# Reading a nanobody interface, change by change

The target is macrophage mannose receptor 1-like from Acanthomorphata, possibly a single domain of it.

Target sequence: MNLMGENTKQDWLYFNNTFYLMSSTMKSWKDSREDCLQRNADLVVINSREEQDFIMRWHIESWIGLSIRGTEGNWEWVDGTSITLSYWEVGEPNRYKQEEDCVEVGNNNWADVSCNDLNLWICEKKASPTAPIEAVGP

Starting nanobody, numbered sequentially along its chain: QVQLQESGGGLVQPGGSLRLSCAASGSIASFKSAGWYRQPPGKQREWVATIKKDGTIKYADSVKGRFAISRDNAKNTVYLQMNDLKPEDTAVYYCNALSSTELSWGQGTQVTVSS

All structures here are computed, as is every verdict on whether a change strengthens, weakens or maintains binding; none is measured.

## The base of CDR2

Problem: What happens if we change the nanobody's threonine 50 to glutamate?

Solution: The change is predicted to be advantageous. Thr50 only grazes the target's His59, whereas Glu50 lies against it and forms a hydrogen bond, plausibly because its longer side chain brings an acceptor within reach. The binder's framework Tyr37 also gains contact with the target's Ile60. This candidate becomes the reference, the design to beat.

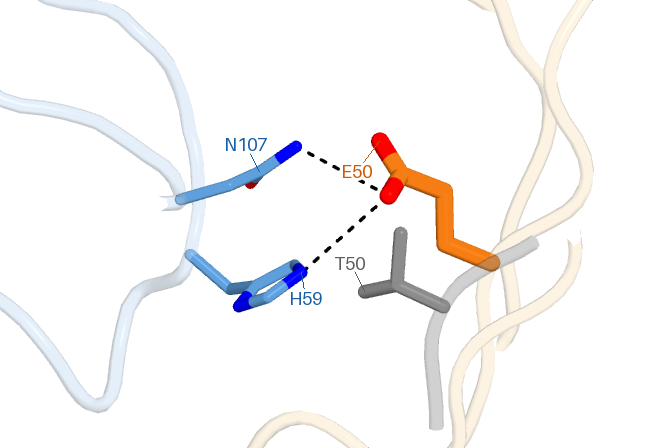
Threonine 50 to glutamate near the target's His59 and Asn107, with the old side chain gray, the new one orange and target residues blue. Throughout, dashed lines are the polar contacts of just the one model drawn; the text goes by what most predictions agree on, which may be fewer bonds.

Problem: What follows from serine 30 to aspartate, glutamate 50 to threonine, serine 99 to threonine and serine 100 to lysine?

Solution: Together they are predicted to be damaging. Position 30 in CDR1 has no steady contact, and CDR3 positions 99 and 100 skim the target's Met26 before and after. Losing Glu50's bond to the target's His59 is a likely cost, though other contacts also come and go. The reference stands.

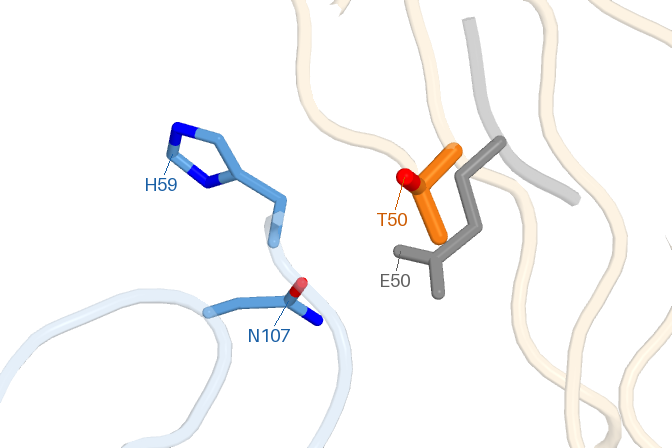
Glutamate 50 to threonine beside the target's His59 and Asn107.

## The CDR3 leucines

Problem: How does a candidate fare with glutamate 50 to threonine, asparagine 96 to phenylalanine, leucine 98 to valine and leucine 103 to tryptophan?

Solution: The set is predicted to be severely damaging. Trp103 spreads onto the target's Met22 and Ile60, but the shorter Val98 trades the target's Met26 and Leu120 for Ile60. Neither Thr50 nor Phe96 makes steady contact, and framework Gln44 loses its bond to the backbone of the target's Tyr14. A broader footprint at one position does not ensure a better interface.

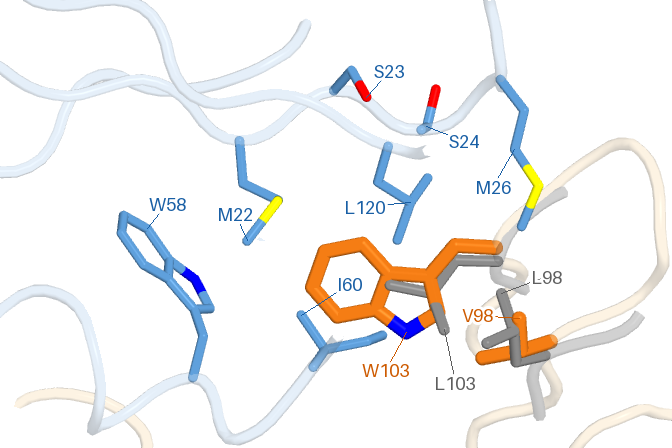
Leucine 103 to tryptophan and leucine 98 to valine among the target's Met22, Ser24, Met26, Ile60 and Leu120.

Problem: What about glutamate 50 to aspartate, lysine 52 to arginine, threonine 101 to methionine and leucine 103 to valine?

Solution: These, too, are predicted to be very damaging. Asp50 keeps the charge but loses the bond to the target's His59, perhaps for want of length, and Arg52 only brushes the target's Asn107, as lysine does. Val103 retains leucine's contacts and Met101 adds the target's Leu118, yet the binder shifts and its Leu98 leaves the target's Met26.

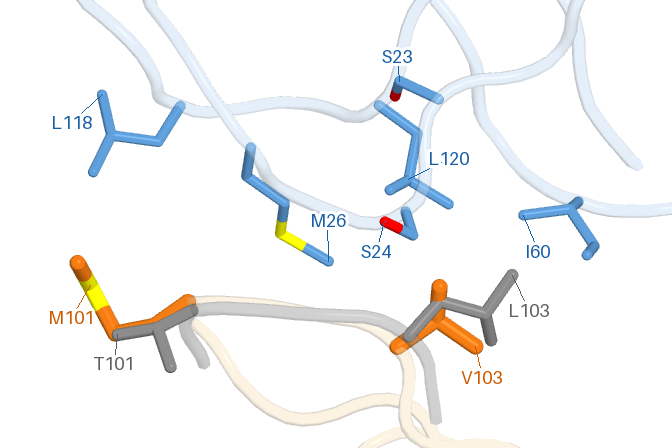
Leucine 103 to valine and threonine 101 to methionine near the target's Ser24, Met26, Leu118 and Leu120.

## CDR2 and the neighbouring loops

Problem: What comes of lysine 52 to tyrosine, isoleucine 57 to threonine, lysine 58 to proline and asparagine 96 to threonine?

Solution: This combination is predicted to be advantageous. Both lysines make only glancing contact in the reference. Now Tyr52 hydrogen-bonds to the target's His59 and Asn107, and Pro58 rests on that histidine, while Thr57 and Thr96 make no steady contact. Glu50 loses its hydrogen bond, and Leu103 gains the target's Ile60. Rigid rings may suit this patch better than flexible lysines, although no change is isolated. All four carry forward into the new reference.

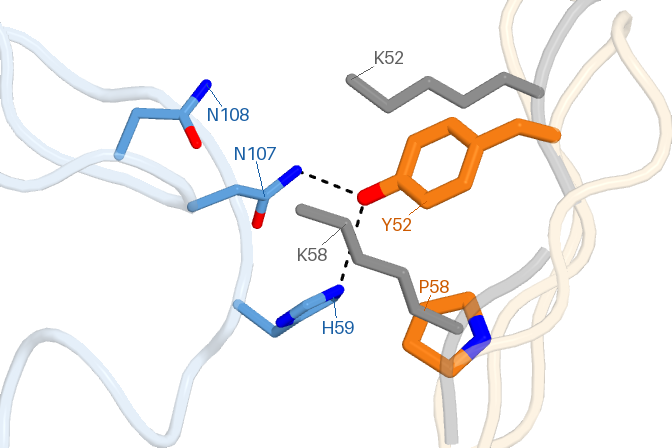
Lysine 52 to tyrosine and lysine 58 to proline around the target's His59, Asn107 and Asn108.

Problem: On this reference, what does glutamate 50 to threonine do alone?

Solution: It is predicted to be strongly damaging. Glu50 still leans on the target's His59, which Thr50 hardly reaches, and new packing between Tyr52 and the target's Asn107 does not compensate. In this setting glutamate seems useful even without its hydrogen bond.

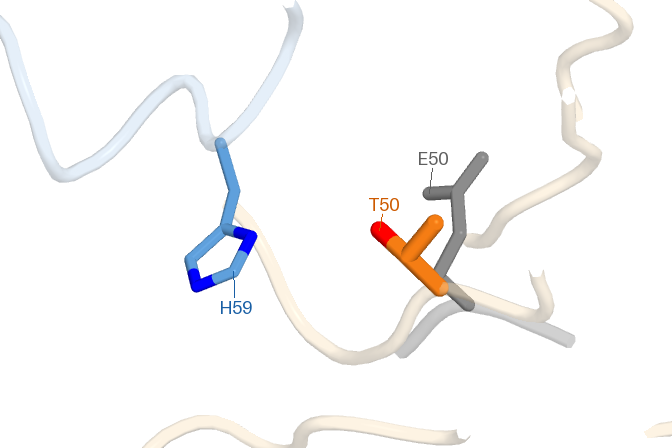
Glutamate 50 to threonine next to the target's His59.

Problem: Where do we end up with tyrosine 52 to glutamine, serine 100 to aspartate, threonine 101 to isoleucine and glutamate 102 to arginine?

Solution: We get a candidate whose changes are predicted to be highly damaging. The three CDR3 positions keep their contacts, including the backbone bond from 101 to the target's Met26. Gln52, though polar, makes neither of tyrosine's bonds to the target's His59 and Asn107, and Pro58 slips off the histidine. That loss of grip is the likeliest explanation.

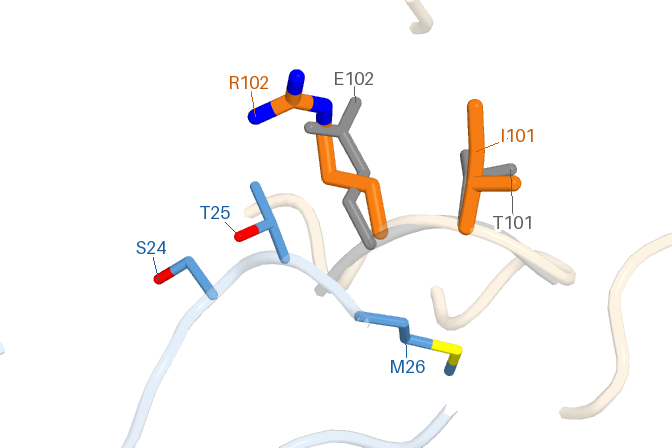
Threonine 101 to isoleucine and glutamate 102 to arginine alongside the target's Ser24, Thr25 and Met26.

Problem: What results from alanine 34 to threonine, glutamate 50 to threonine, serine 99 to threonine and serine 100 to aspartate?

Solution: The group is predicted to be advantageous and gives us a new reference. The contacts do not explain why: Thr34 in CDR1 has no steady partner, Thr99 and Asp100 still skim the target's Met26, and Thr50 gives up packing on the target's His59. Since that last change is costly alone, the others apparently offset it or alter what position 50 needs.

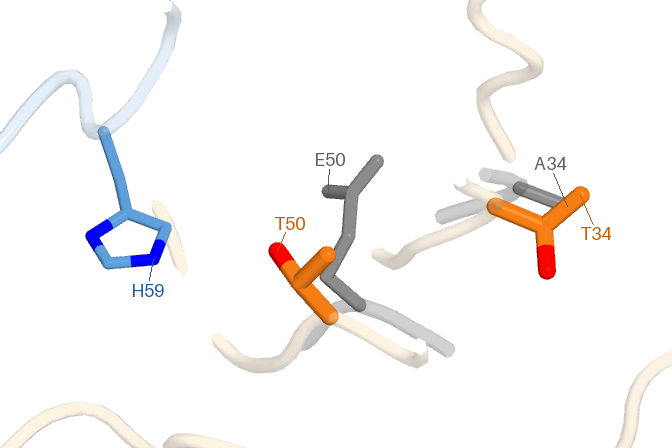
Glutamate 50 to threonine and alanine 34 to threonine, with the target's His59.

Problem: What is the effect of proline 58 to histidine, threonine 99 to tryptophan, aspartate 100 to isoleucine and glutamate 102 to threonine?

Solution: The effect is predicted to be severely damaging, and the complex can no longer be modelled with confidence. The candidate gives up the proline that lies on the target's His59, adds bulk to CDR3 and removes its negative charges. Any of these might contribute.

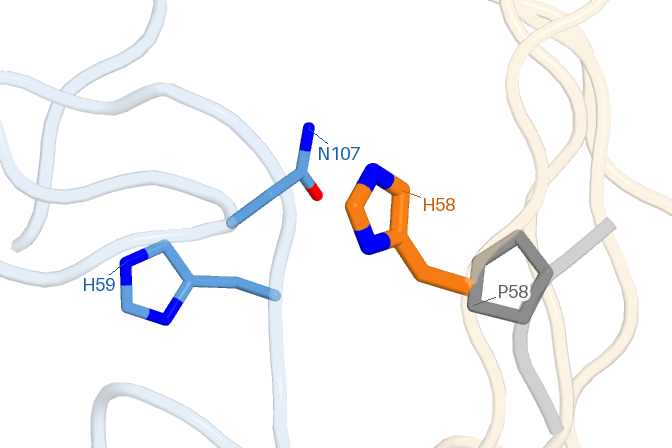
Proline 58 to histidine near the target's His59 and Asn107.

## The hydrophobic face of CDR3

Problem: How do tyrosine 52 to methionine, leucine 98 to isoleucine, aspartate 100 to serine and leucine 103 to asparagine perform?

Solution: They are predicted to be very damaging, leaving no dependable binding arrangement. In the reference, Leu98 covers the target's Met26 and Leu120, and Leu103 its Ile60 and Leu120. Polar asparagine is probably a poor match for that greasy surface, and methionine lacks Tyr52's hydrogen-bonding hydroxyl.

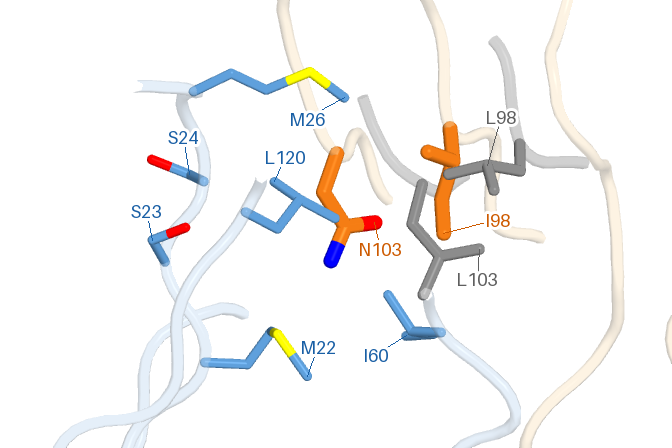
Leucine 103 to asparagine and leucine 98 to isoleucine by the target's Ser24, Met26, Ile60 and Leu120.

Problem: And proline 58 to asparagine, leucine 98 to arginine, aspartate 100 to phenylalanine and leucine 103 to tyrosine?

Solution: Again the changes are predicted to be heavily damaging, with the binder's placement uncertain. Arginine would bring charge to the target's Met26 and Leu120, and tyrosine a wide ring to its Ile60, while Pro58 is lost too. These are possible causes only.

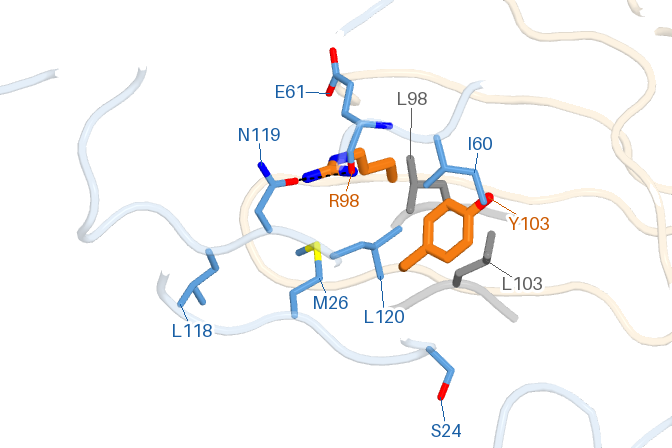
Leucine 103 to tyrosine and leucine 98 to arginine near the target's Met26, Ile60, Glu61 and Leu120.

Problem: What should we expect from tyrosine 52 to phenylalanine, proline 58 to isoleucine, leucine 98 to histidine and threonine 101 to alanine?

Solution: The package is predicted to be strongly damaging. Ile58 still meets the target's His59, but Phe52, lacking a hydroxyl, loses both hydrogen bonds and merely rests on the target's Asn107. His98 swaps the target's Met26 for Ile60, and Ala101 loses the backbone bond to that methionine. Framework Tyr37 and Arg45 also shed packing contacts, so the cost is probably shared.

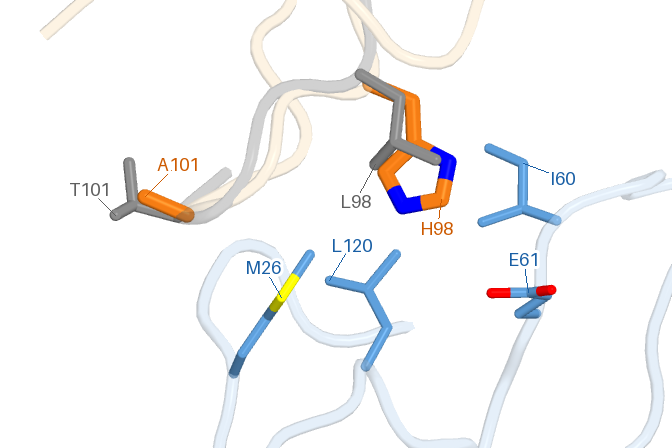
Leucine 98 to histidine and threonine 101 to alanine among the target's Met26, Ile60, Glu61 and Leu120.

## The CDR3 turn and the CDR2 strand

Problem: What does glutamate 102 to leucine do by itself?

Solution: It is predicted to be damaging. Either side chain only brushes the target's Ser24, Thr25 and Met26, so leucine gains no packing, and neighbouring Leu103 loses the target's Ile60. A polar residue may better suit this peripheral position.

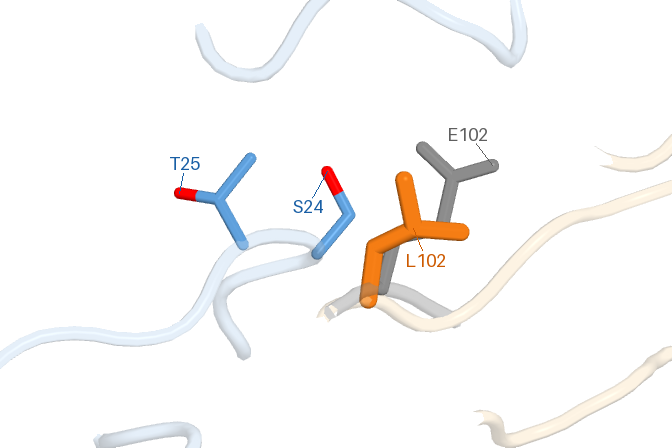
Glutamate 102 to leucine beside the target's Ser24 and Thr25.

Problem: What about threonine 99 to proline?

Solution: This single change is predicted to be severely damaging, and no reliable complex emerges. Thr99 scarcely meets the target, so the cause is probably within the binder. Proline restricts the backbone and removes its amide hydrogen, which could distort the loop presenting Leu98 and Leu103.

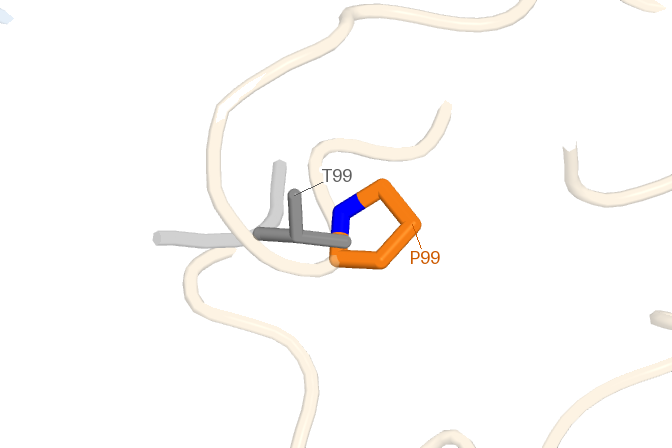
Threonine 99 to proline, with no target residue near enough to be drawn.

Problem: How does threonine 50 to proline compare with the reference?

Solution: It is predicted to be highly damaging. Pro50 does settle against the target's His59, but the binder moves. New contacts, including a salt bridge from its Lys32 to the target's Glu61, come as Leu98 and Thr101 lose their hold on the target's Met26 and Arg45 leaves the target's Trp58. Proline may disturb the strand beneath CDR2.

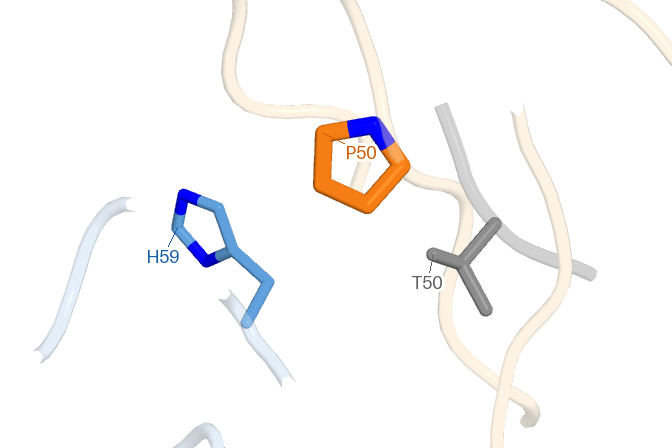
Threonine 50 to proline against the target's His59.

Problem: What follows from threonine 50 to serine, tyrosine 52 to isoleucine, threonine 99 to valine and leucine 103 to isoleucine?

Solution: Though mostly conservative, these changes are predicted to be very damaging, and the binder has no trustworthy position. Isoleucine cannot reproduce Tyr52's bonds to the target's His59 and Asn107, and its branching near the backbone might fit poorly at 103.

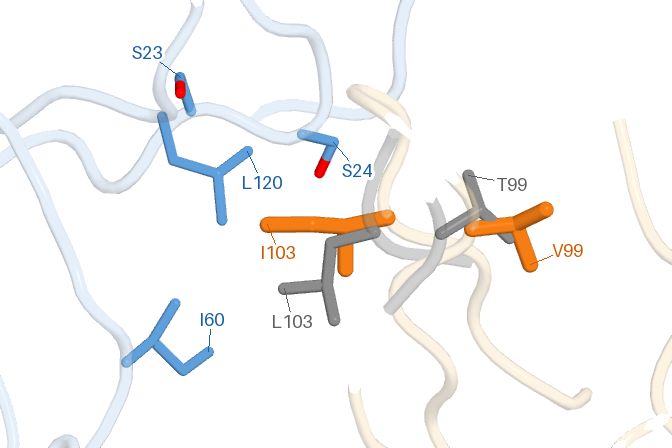
Leucine 103 to isoleucine and threonine 99 to valine, laid onto the reference's pose near the target's Ser24, Ile60 and Leu120.

Problem: What happens with threonine 101 to tyrosine?

Solution: The change is predicted to be damaging. The backbone bond to the target's Met26 survives and the ring finds no new partner, so the contacts leave the decline unexplained.

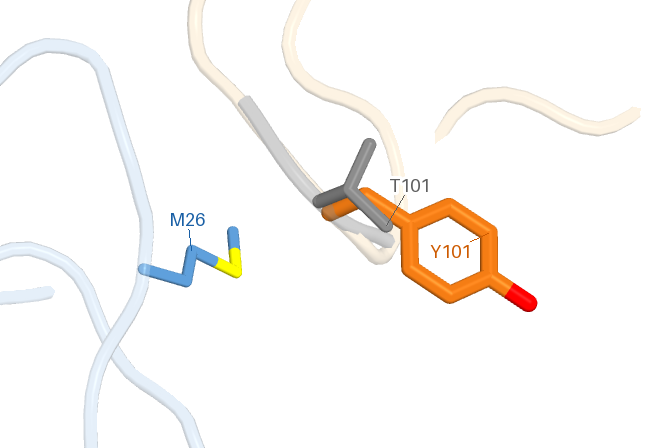
Threonine 101 to tyrosine next to the target's Met26.

## The whole interface

The best design is the reference that introduces Thr34, Thr99 and Asp100. It keeps Tyr52, Thr57, Pro58 and Thr96, and returns to the original Thr50. Its interface is modelled confidently, and it is predicted to bind far better than the starting nanobody.

Final sequence: QVQLQESGGGLVQPGGSLRLSCAASGSIASFKSTGWYRQPPGKQREWVATIYKDGTTPYADSVKGRFAISRDNAKNTVYLQMNDLKPEDTAVYYCTALTDTELSWGQGTQVTVSS

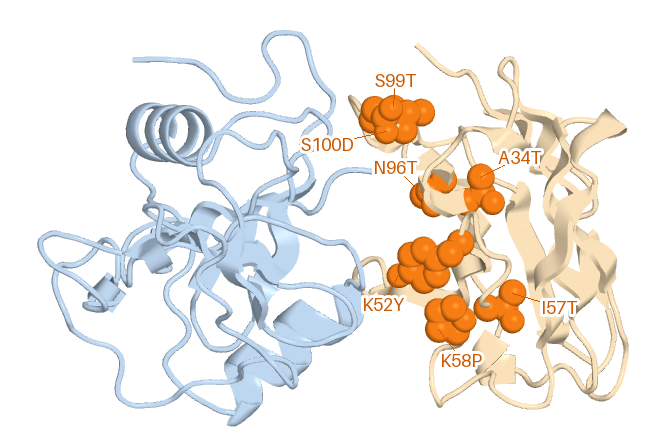
The final complex, with the target pale blue, the binder pale orange and side chains that differ from the start as orange spheres.

What does this target want? Around its His59 and Asn107, the predictions favor a hydrogen-bonding tyrosine at binder position 52, with Pro58 and Trp47 against the histidine. Position 50 depends on context: glutamate wins in direct comparisons, yet the best design has threonine.

On the target's Met26, Ile60 and Leu120, they favor leucines at 98 and 103, supported by backbone bonds from Thr101 and Leu103 to the target's Met26 and Ser24. Every candidate replacing those leucines or Tyr52 fares much worse, although always alongside other changes.

The framework also carries the modelled interface, though it is never varied. Tyr37, Arg45 and Trp105 gather around the target's Trp58, Arg45 forms a salt bridge with the target's Asp11, and Gln44 bonds to the backbone of the target's Tyr14.

Finally, the predictions favor small or polar residues from 99 to 102. They argue against proline at 50 or 99, tyrosine at 101, leucine at 102, and new contacts that cost CDR3 its hold on the target's Met26.